The target is the DUF5615 domain-containing protein, from a bacterium; its sequence, which may be one domain of the full protein, is: MKIYADENIERSIVEGLRRRRIEVISARELGYHGKSDEFHIKKASELKAVILTHDVDFIKMAQEAKANHCGIIFSHPKNVTIGQCIRDVELIVSILTDEDMQNHIEFL

The binder is a nanobody, and both chains are numbered sequentially; its starting sequence is: QVQLQESGGGLVQPGGSLRLSCAASGSIFSILQAGWYRQPPGKQREWVATISRIGRAYYADSVKGRFAISRDNAKNTVYLQMNDLKPEDTAVYYCNAPRFGVNSWGQGTQVTVSS

Structures and outcomes alike here are computed, not measured: each effect is read from a predicted complex, judged at the binding interface.

The first mutant is Q33Y, in CDR1, and it is predicted to weaken binding by a wide margin. In the starting design, the Gln33 side chain hydrogen-bonds to the backbone of the target's Ile105 and Phe107, on a strand, and rests against Glu106 between them. With Tyr33 the model gives no dependable placement, so no new contacts can be read. Tyr lacks the side-chain amide of Gln, which may be what this stretch of backbone needs. The starting design remains the current lead.

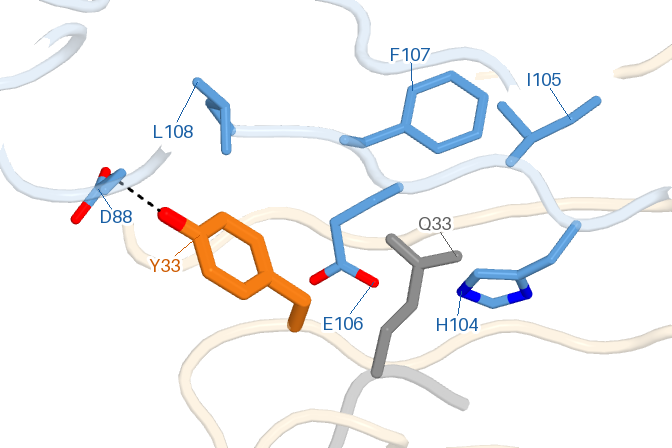
Q33Y with the target's Ile105, Glu106 and Phe107 among the residues drawn; the old side chain is gray, the new one orange and the target blue. Each close-up shows one of several predicted models, with close polar atoms joined by dashes; the text counts only contacts that most of the models share.

Y58R changes a CDR2 residue, and this mutant comes out far behind in the prediction. Tyr58 in the lead lies against the target's Phe74 and Phe107, and its side chain hydrogen-bonds to the backbone of Leu108. Arg58 has no reliable modelled position. The likely cost is the aromatic ring, since Arg offers a charged, flexible chain to a largely greasy patch. The lead is unchanged.

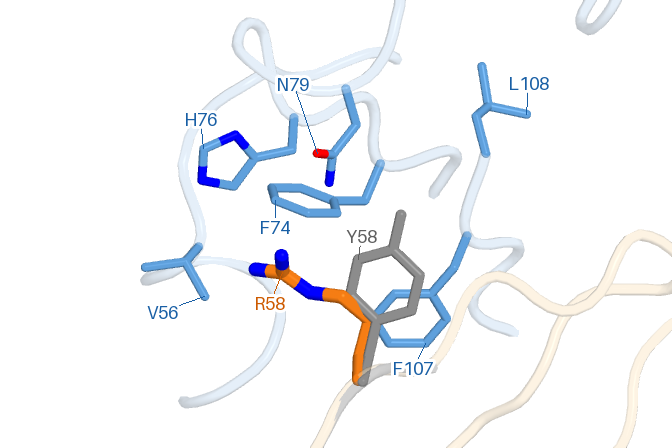
Y58R, the variant laid onto the earlier design's pose, with the target's Phe74, Phe107 and Leu108 among the residues drawn.

The next mutation, R53K, also sits in CDR2 and is predicted to weaken binding, though less drastically. Arg53 forms a salt bridge with the target's Asp88 and packs against Leu91, both on a helix. Lys53 keeps the positive charge, yet the complex is no longer placed with confidence. Charge alone therefore seems insufficient; the broader, flat head group of Arg may suit this spot better. Arg53 stays in the lead.

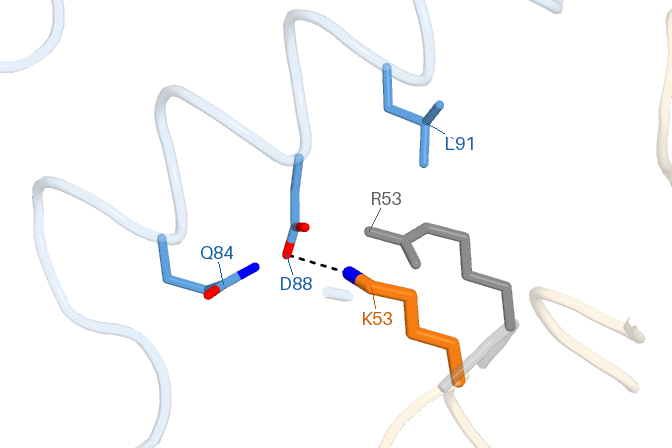
R53K, with the target's Gln84, Asp88 and Leu91 drawn.

With S52F, a small CDR2 residue becomes a large aromatic one, and the mutant falls far behind in the prediction. Ser52 makes only slight contact with the target's Phe107 in the lead. Phe could in principle add greasy contact there, but the model finds no trustworthy arrangement for it. Size is the probable problem: a bulky ring may not fit where Ser does. The lead keeps Ser52.

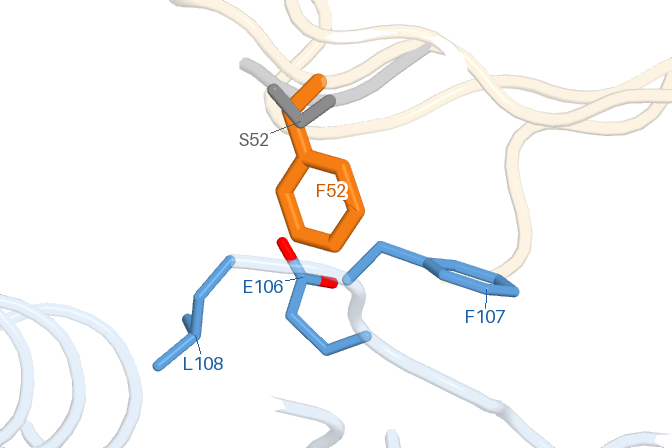
S52F, the variant laid onto the earlier design's pose, with the target's Glu106, Phe107 and Leu108 drawn.

Y58N returns to position 58, and binding is again predicted to weaken greatly. Tyr58 brings both a ring, set against the target's Phe74 and Phe107, and a side-chain hydrogen bond to the backbone of Leu108. Asn58 can still hydrogen-bond in principle, but it is smaller and has no ring, and its contacts cannot be read with confidence. The loss of aromatic surface is a reasonable explanation. The mutation is not carried forward.

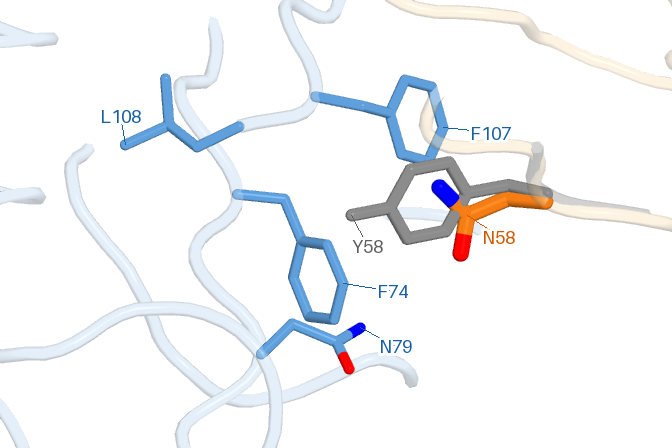
Y58N, the variant laid onto the earlier design's pose, with the target's Phe74, Asn79, Phe107 and Leu108 drawn.

Y58G removes nearly the whole side chain at the same position, and the mutant comes out far behind in the prediction. Everything Tyr58 offers the target, from its packing on Phe74 and Phe107 to its hydrogen bond with the backbone of Leu108, depends on atoms that Gly does not have. The model settles on no dependable pose. Gly also makes the chain more flexible, which may add to the cost. Tyr58 remains.

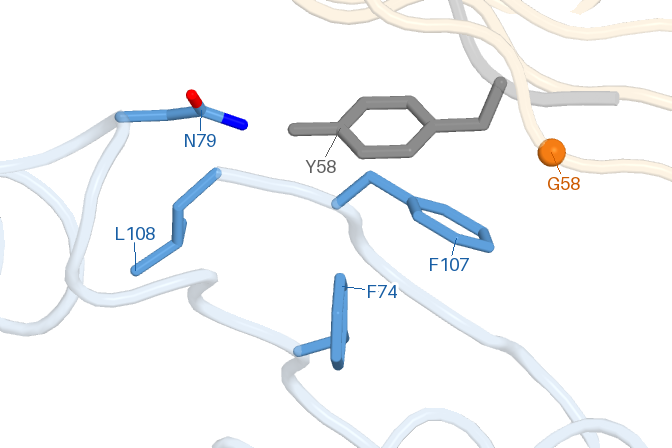
Y58G, with the target's Phe74, Asn79, Phe107 and Leu108 drawn.

R99L moves to CDR3 and is predicted to weaken binding, by a clear but not extreme amount. In the lead, the Arg99 side chain hydrogen-bonds to the backbone of the target's Ile95, at a helix. Leu99 instead packs on the neighboring Leu96, while the binder's Arg56 loses its hydrogen bond to the backbone of Leu108. The new greasy contact apparently does not repay the lost polar ones. The lead still has Arg99.

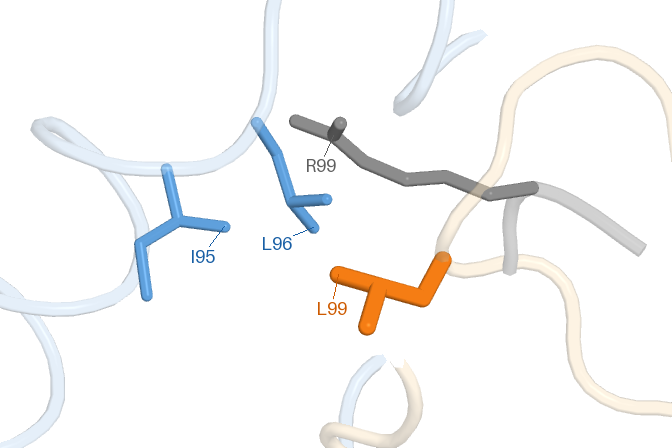
R99L, the old binder laid onto the new pose, with the target's Ile95 and Leu96 drawn.

Q33K revisits CDR1 and comes out far behind in the prediction. The lead's Gln33 holds the backbone of the target's Ile105 and Phe107 through side-chain hydrogen bonds and touches Glu106. A positive Lys might be expected to favor Glu106, but no confident placement emerges. Like Tyr, Lys lacks the amide of Gln, which fits the idea that the amide matters here. Gln33 stays.

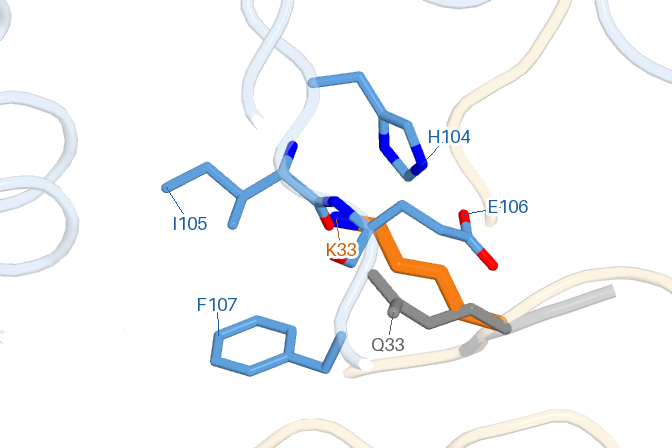
Q33K, the variant laid onto the earlier design's pose, with the target's His104, Ile105, Glu106 and Phe107 drawn.

I54F/R56N changes two CDR2 residues together, and this mutant is predicted to strengthen binding. Ile54 has no steady contact with the target, whereas Phe54 packs on Asp88, Leu91, Ile92 and Leu108. Arg56 hydrogen-bonds to the backbone of Asn79 and Leu108; Asn56 keeps only the Leu108 bond and packs on that residue. The whole pose also shifts: Arg53 exchanges its salt bridge with Asp88 for one with Glu106 and leaves Leu91, and the backbone of Arg45 lets go of Lys66. The added aromatic packing is a likely contributor, but the two mutations are not separated, so neither can claim the gain. The double mutant becomes the current lead.

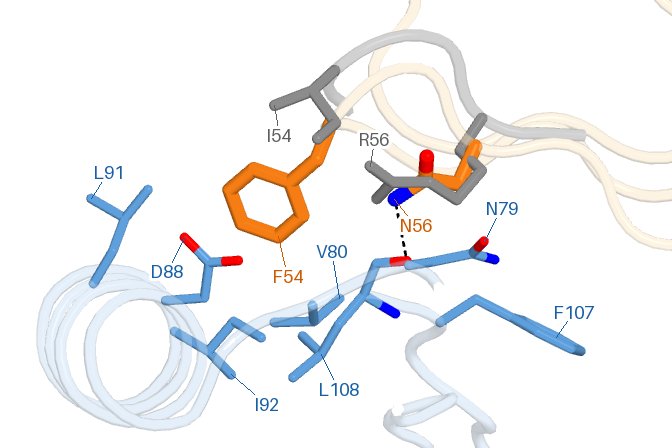
I54F/R56N, with the target's Asn79, Asp88, Leu91, Ile92 and Leu108 among the residues drawn.

Y58L tests a greasy side chain without a ring in the new lead, and it is predicted to weaken binding by a large margin. Tyr58 now packs on the target's Phe74 and Phe107. Leu58 touches both as well and adds His76, so the listed contacts do not explain the drop. What Leu lacks is the aromatic ring and the hydroxyl, and either could matter. The lead is kept.

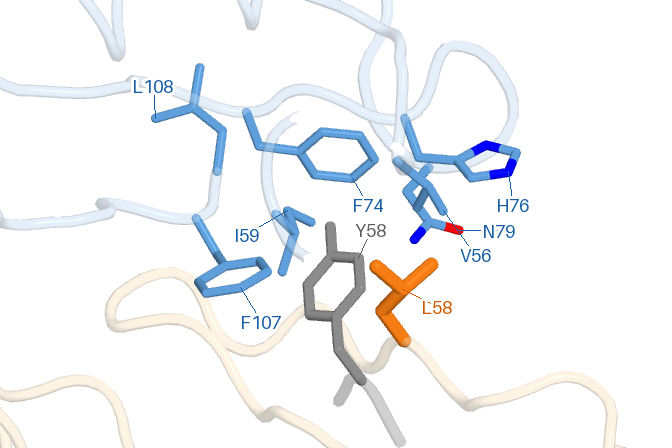
Y58L, with the target's Phe74, His76 and Phe107 among the residues drawn.

Y58S shrinks the same residue to a small polar one, and the mutant comes out far behind in the prediction. Of Tyr58's two packing partners on the target, Phe74 and Phe107, only Phe107 is still touched by Ser58. Ser is too small to cover the surface that Tyr does, which probably accounts for at least part of the loss. Tyr58 is retained.

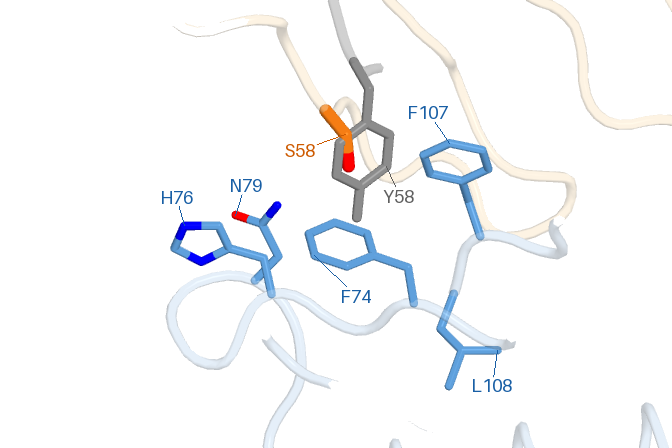
Y58S, with the target's Phe74, His76, Asn79, Phe107 and Leu108 drawn.

P98W puts a large aromatic residue into CDR3, and it comes out ahead in the prediction. Pro98 in the lead packs only on the target's His104. Trp98 covers His104, Leu96 and Asp100, and its side chain also hydrogen-bonds to His104. The wide ring system probably helps by filling more of this part of the surface while keeping some polar character. As the only mutation made, P98W accounts for the predicted gain, and it enters the current lead.

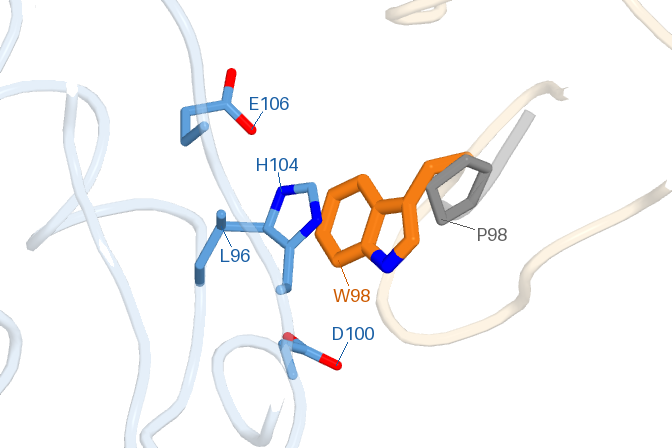
P98W, with the target's Leu96, Asp100, His104 and Glu106 drawn.

Y58S is now repeated in the lead that carries Trp98, and this time it is predicted to leave binding about the same. Tyr58 here packs on the target's Phe74, His76, Phe107 and Leu108 and hydrogen-bonds to the backbone of Leu108; Ser58 keeps only Phe107. The backbone of Ala57 gains a hydrogen bond to Asn79, while Ser52 loses its bond to the backbone of Leu108. These contacts do not explain such an even result. Since P98W is all that separates this lead from the previous one, the cost of Ser58 evidently depends on the rest of the design. With no predicted gain, Tyr58 stays.

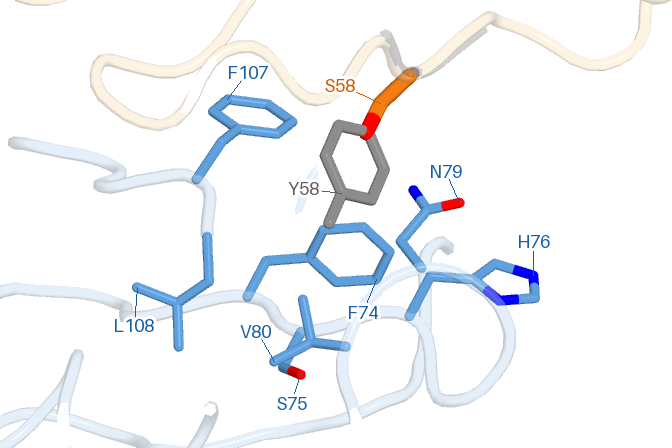
Y58S in the later lead, with the target's Phe74, His76, Asn79, Phe107 and Leu108 among the residues drawn.

Y58D, in the same lead, is predicted to weaken binding greatly. The contacts of Tyr58 with the target's Phe74, His76, Phe107 and Leu108 give way to a side chain with no dependable placement. Asp is small, like the Ser just described, but it carries a negative charge. That charge, set among mostly greasy residues, is the likeliest reason for the difference. The lead does not change.

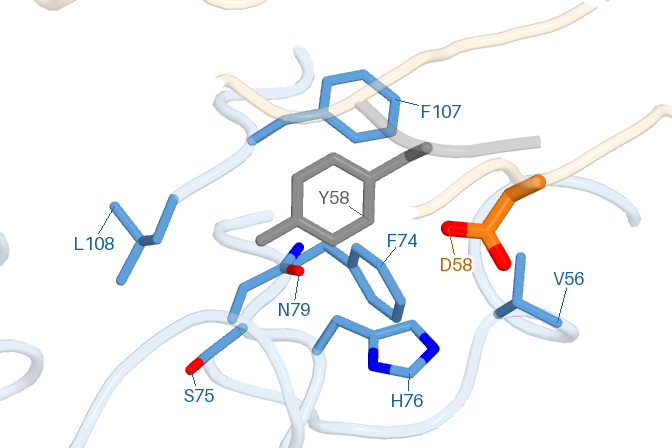
Y58D, with the target's Phe74, His76, Phe107 and Leu108 among the residues drawn.

N56Y enlarges a CDR2 residue, and the mutant comes out behind in the prediction. Asn56 packs on the target's Leu108 and hydrogen-bonds to its backbone through the side chain. Tyr56 turns to the neighboring loop instead, bonding to the backbone of Asn79 and packing on Asn79 and Val80. Ser52 also loses its hydrogen bond to the backbone of Leu108. The larger side chain seems to give up good contacts at Leu108 for others worth less. Asn56 is kept.

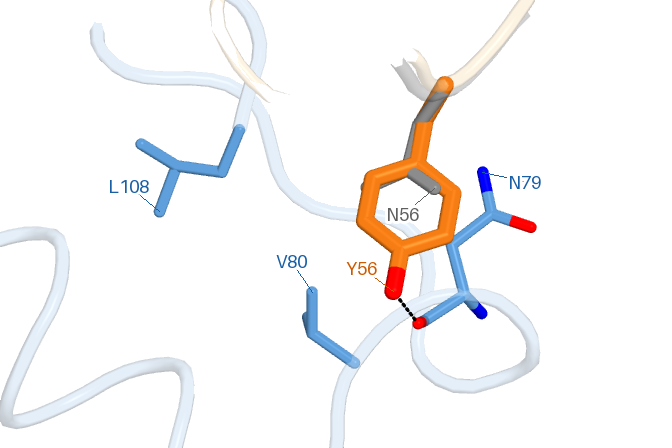
N56Y, with the target's Asn79, Val80 and Leu108 drawn.

N56D barely changes the size of the residue, yet it too is predicted to weaken binding. The hydrogen bond from Asn56 to the backbone of the target's Leu108 disappears, and Asp56 makes only glancing contact with Val80 and Leu108. Because the two side chains are so alike in shape, the swap of a neutral amide for a negative charge is the natural suspect. The lead again stands.

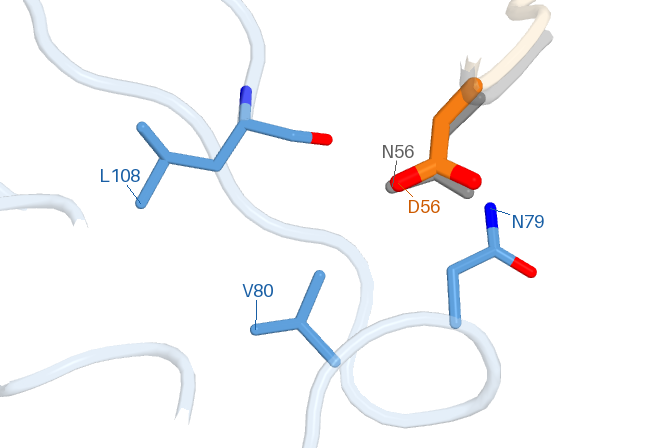
N56D, with the target's Asn79, Val80 and Leu108 drawn.

S52Y/F54R alters two CDR2 positions at once, and the pair falls far behind in the prediction. In the lead, Ser52 packs on the target's Phe107 and Leu108 and hydrogen-bonds to the backbone of Leu108, while Phe54 packs on Asp88, Leu91 and Leu108. Neither replacement has a reliable modelled position. Added bulk at 52 and a charge in place of a greasy ring at 54 are both plausible causes, and this mutant cannot tell them apart. Neither mutation is adopted.

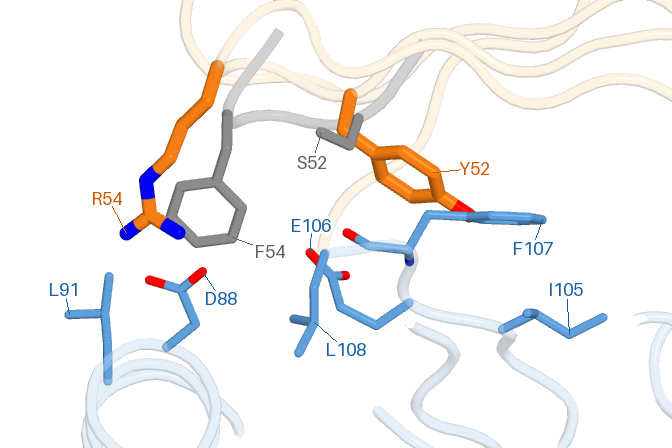
S52Y/F54R, the variant laid onto the earlier design's pose, with the target's Asp88, Leu91, Phe107 and Leu108 among the residues drawn.

S52N/N56K is another CDR2 pair, and it is predicted to weaken binding by a wide margin. Asn52 hydrogen-bonds to the backbone of the target's Phe107 in place of Ser52's bond at Leu108. Lys56 only grazes Asn79, Val80 and Leu108, where Asn56 had a hydrogen bond and firm packing. Nearby, Arg53 comes away from Ile92, and Phe54 from Asp88 and Leu91. The broad loss of packing fits the result, but the two mutations cannot be judged separately. The lead is unaltered.

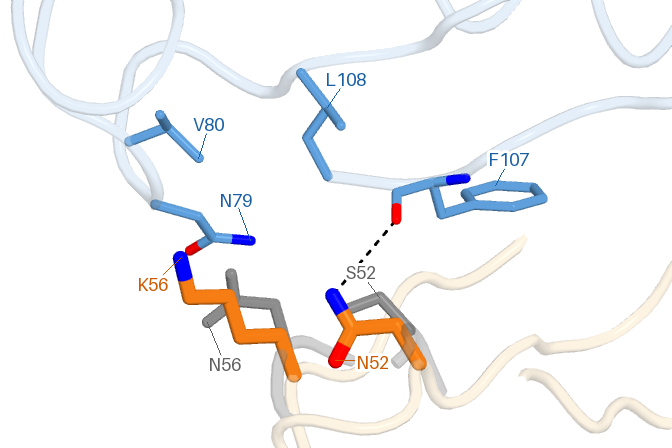
S52N/N56K, with the target's Asn79, Val80, Phe107 and Leu108 drawn.

F100P replaces an aromatic CDR3 residue with a compact, rigid one, and the mutant is predicted to strengthen binding. The binder's Phe100 packs on the target's Leu96; Pro100 does the same and also reaches the target's Asp100. Tyr58 gains packing on Asn79, while Trp98 loses its hydrogen bond to His104. The contact changes are modest and mixed, so they explain the gain only in part; the stiffness of Pro may help by steadying the loop. F100P joins the lead.

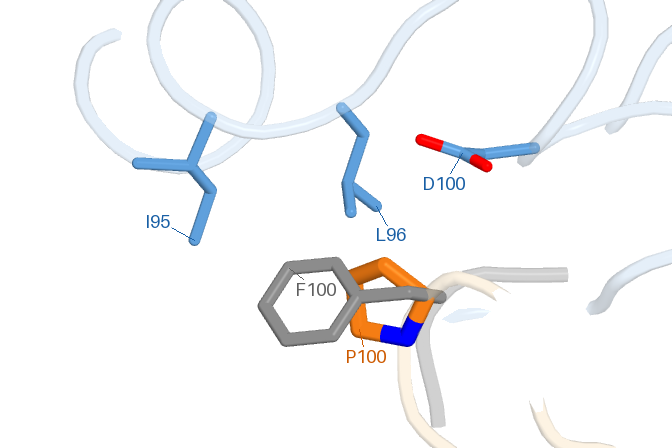
F100P, with the target's Ile95, Leu96 and Asp100 drawn.

That mutant is the best design overall, carrying I54F, R56N, P98W and F100P, and it comes out far ahead of the starting design in the prediction. Its sequence is: QVQLQESGGGLVQPGGSLRLSCAASGSIFSILQAGWYRQPPGKQREWVATISRFGNAYYADSVKGRFAISRDNAKNTVYLQMNDLKPEDTAVYYCNAWRPGVNSWGQGTQVTVSS

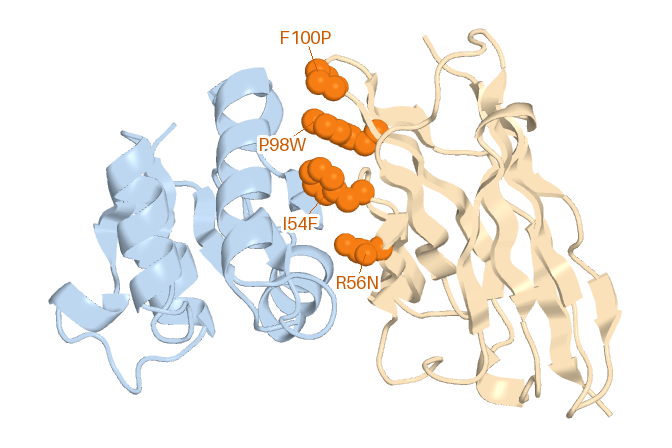
The whole final complex, with the target in pale blue, the binder in pale orange and the side chains that differ from the start as orange spheres.

What this target wants from a binder, as far as the predictions go, is a neutral, well-packed surface with a few precise polar contacts. The strand around the target's Ile105 to Phe107 favors Gln at binder position 33, where both Tyr and Lys fare far worse. Position 52 favors a small Ser: Phe alone is strongly disfavored, and Tyr and Asn also fail, though only alongside other mutations. Position 53 favors Arg over Lys, a comparison made before the pose shifted and Arg53 moved to Glu106.

Position 54 appears to want a greasy aromatic that can cover Leu91 and Leu108, although Phe54 arrived together with Asn56. At 56, a neutral, modest Asn is predicted to do better than Tyr or Asp; Lys looks poor too, but was tried only with S52N. Position 58 is best served by Tyr, next to Phe74, Phe107 and Leu108. Charged Arg and Asp are the residues to avoid there, and Asn, Gly and Leu also do badly; Ser is costly in one lead and neutral in another.

In CDR3, a broad aromatic at 98 is favored against Leu96 and His104, and a compact Pro at 100 against Leu96 and Asp100. Arg99 was preferred to Leu in the starting design, but it has no listed contact in the final one, so its role there is uncertain.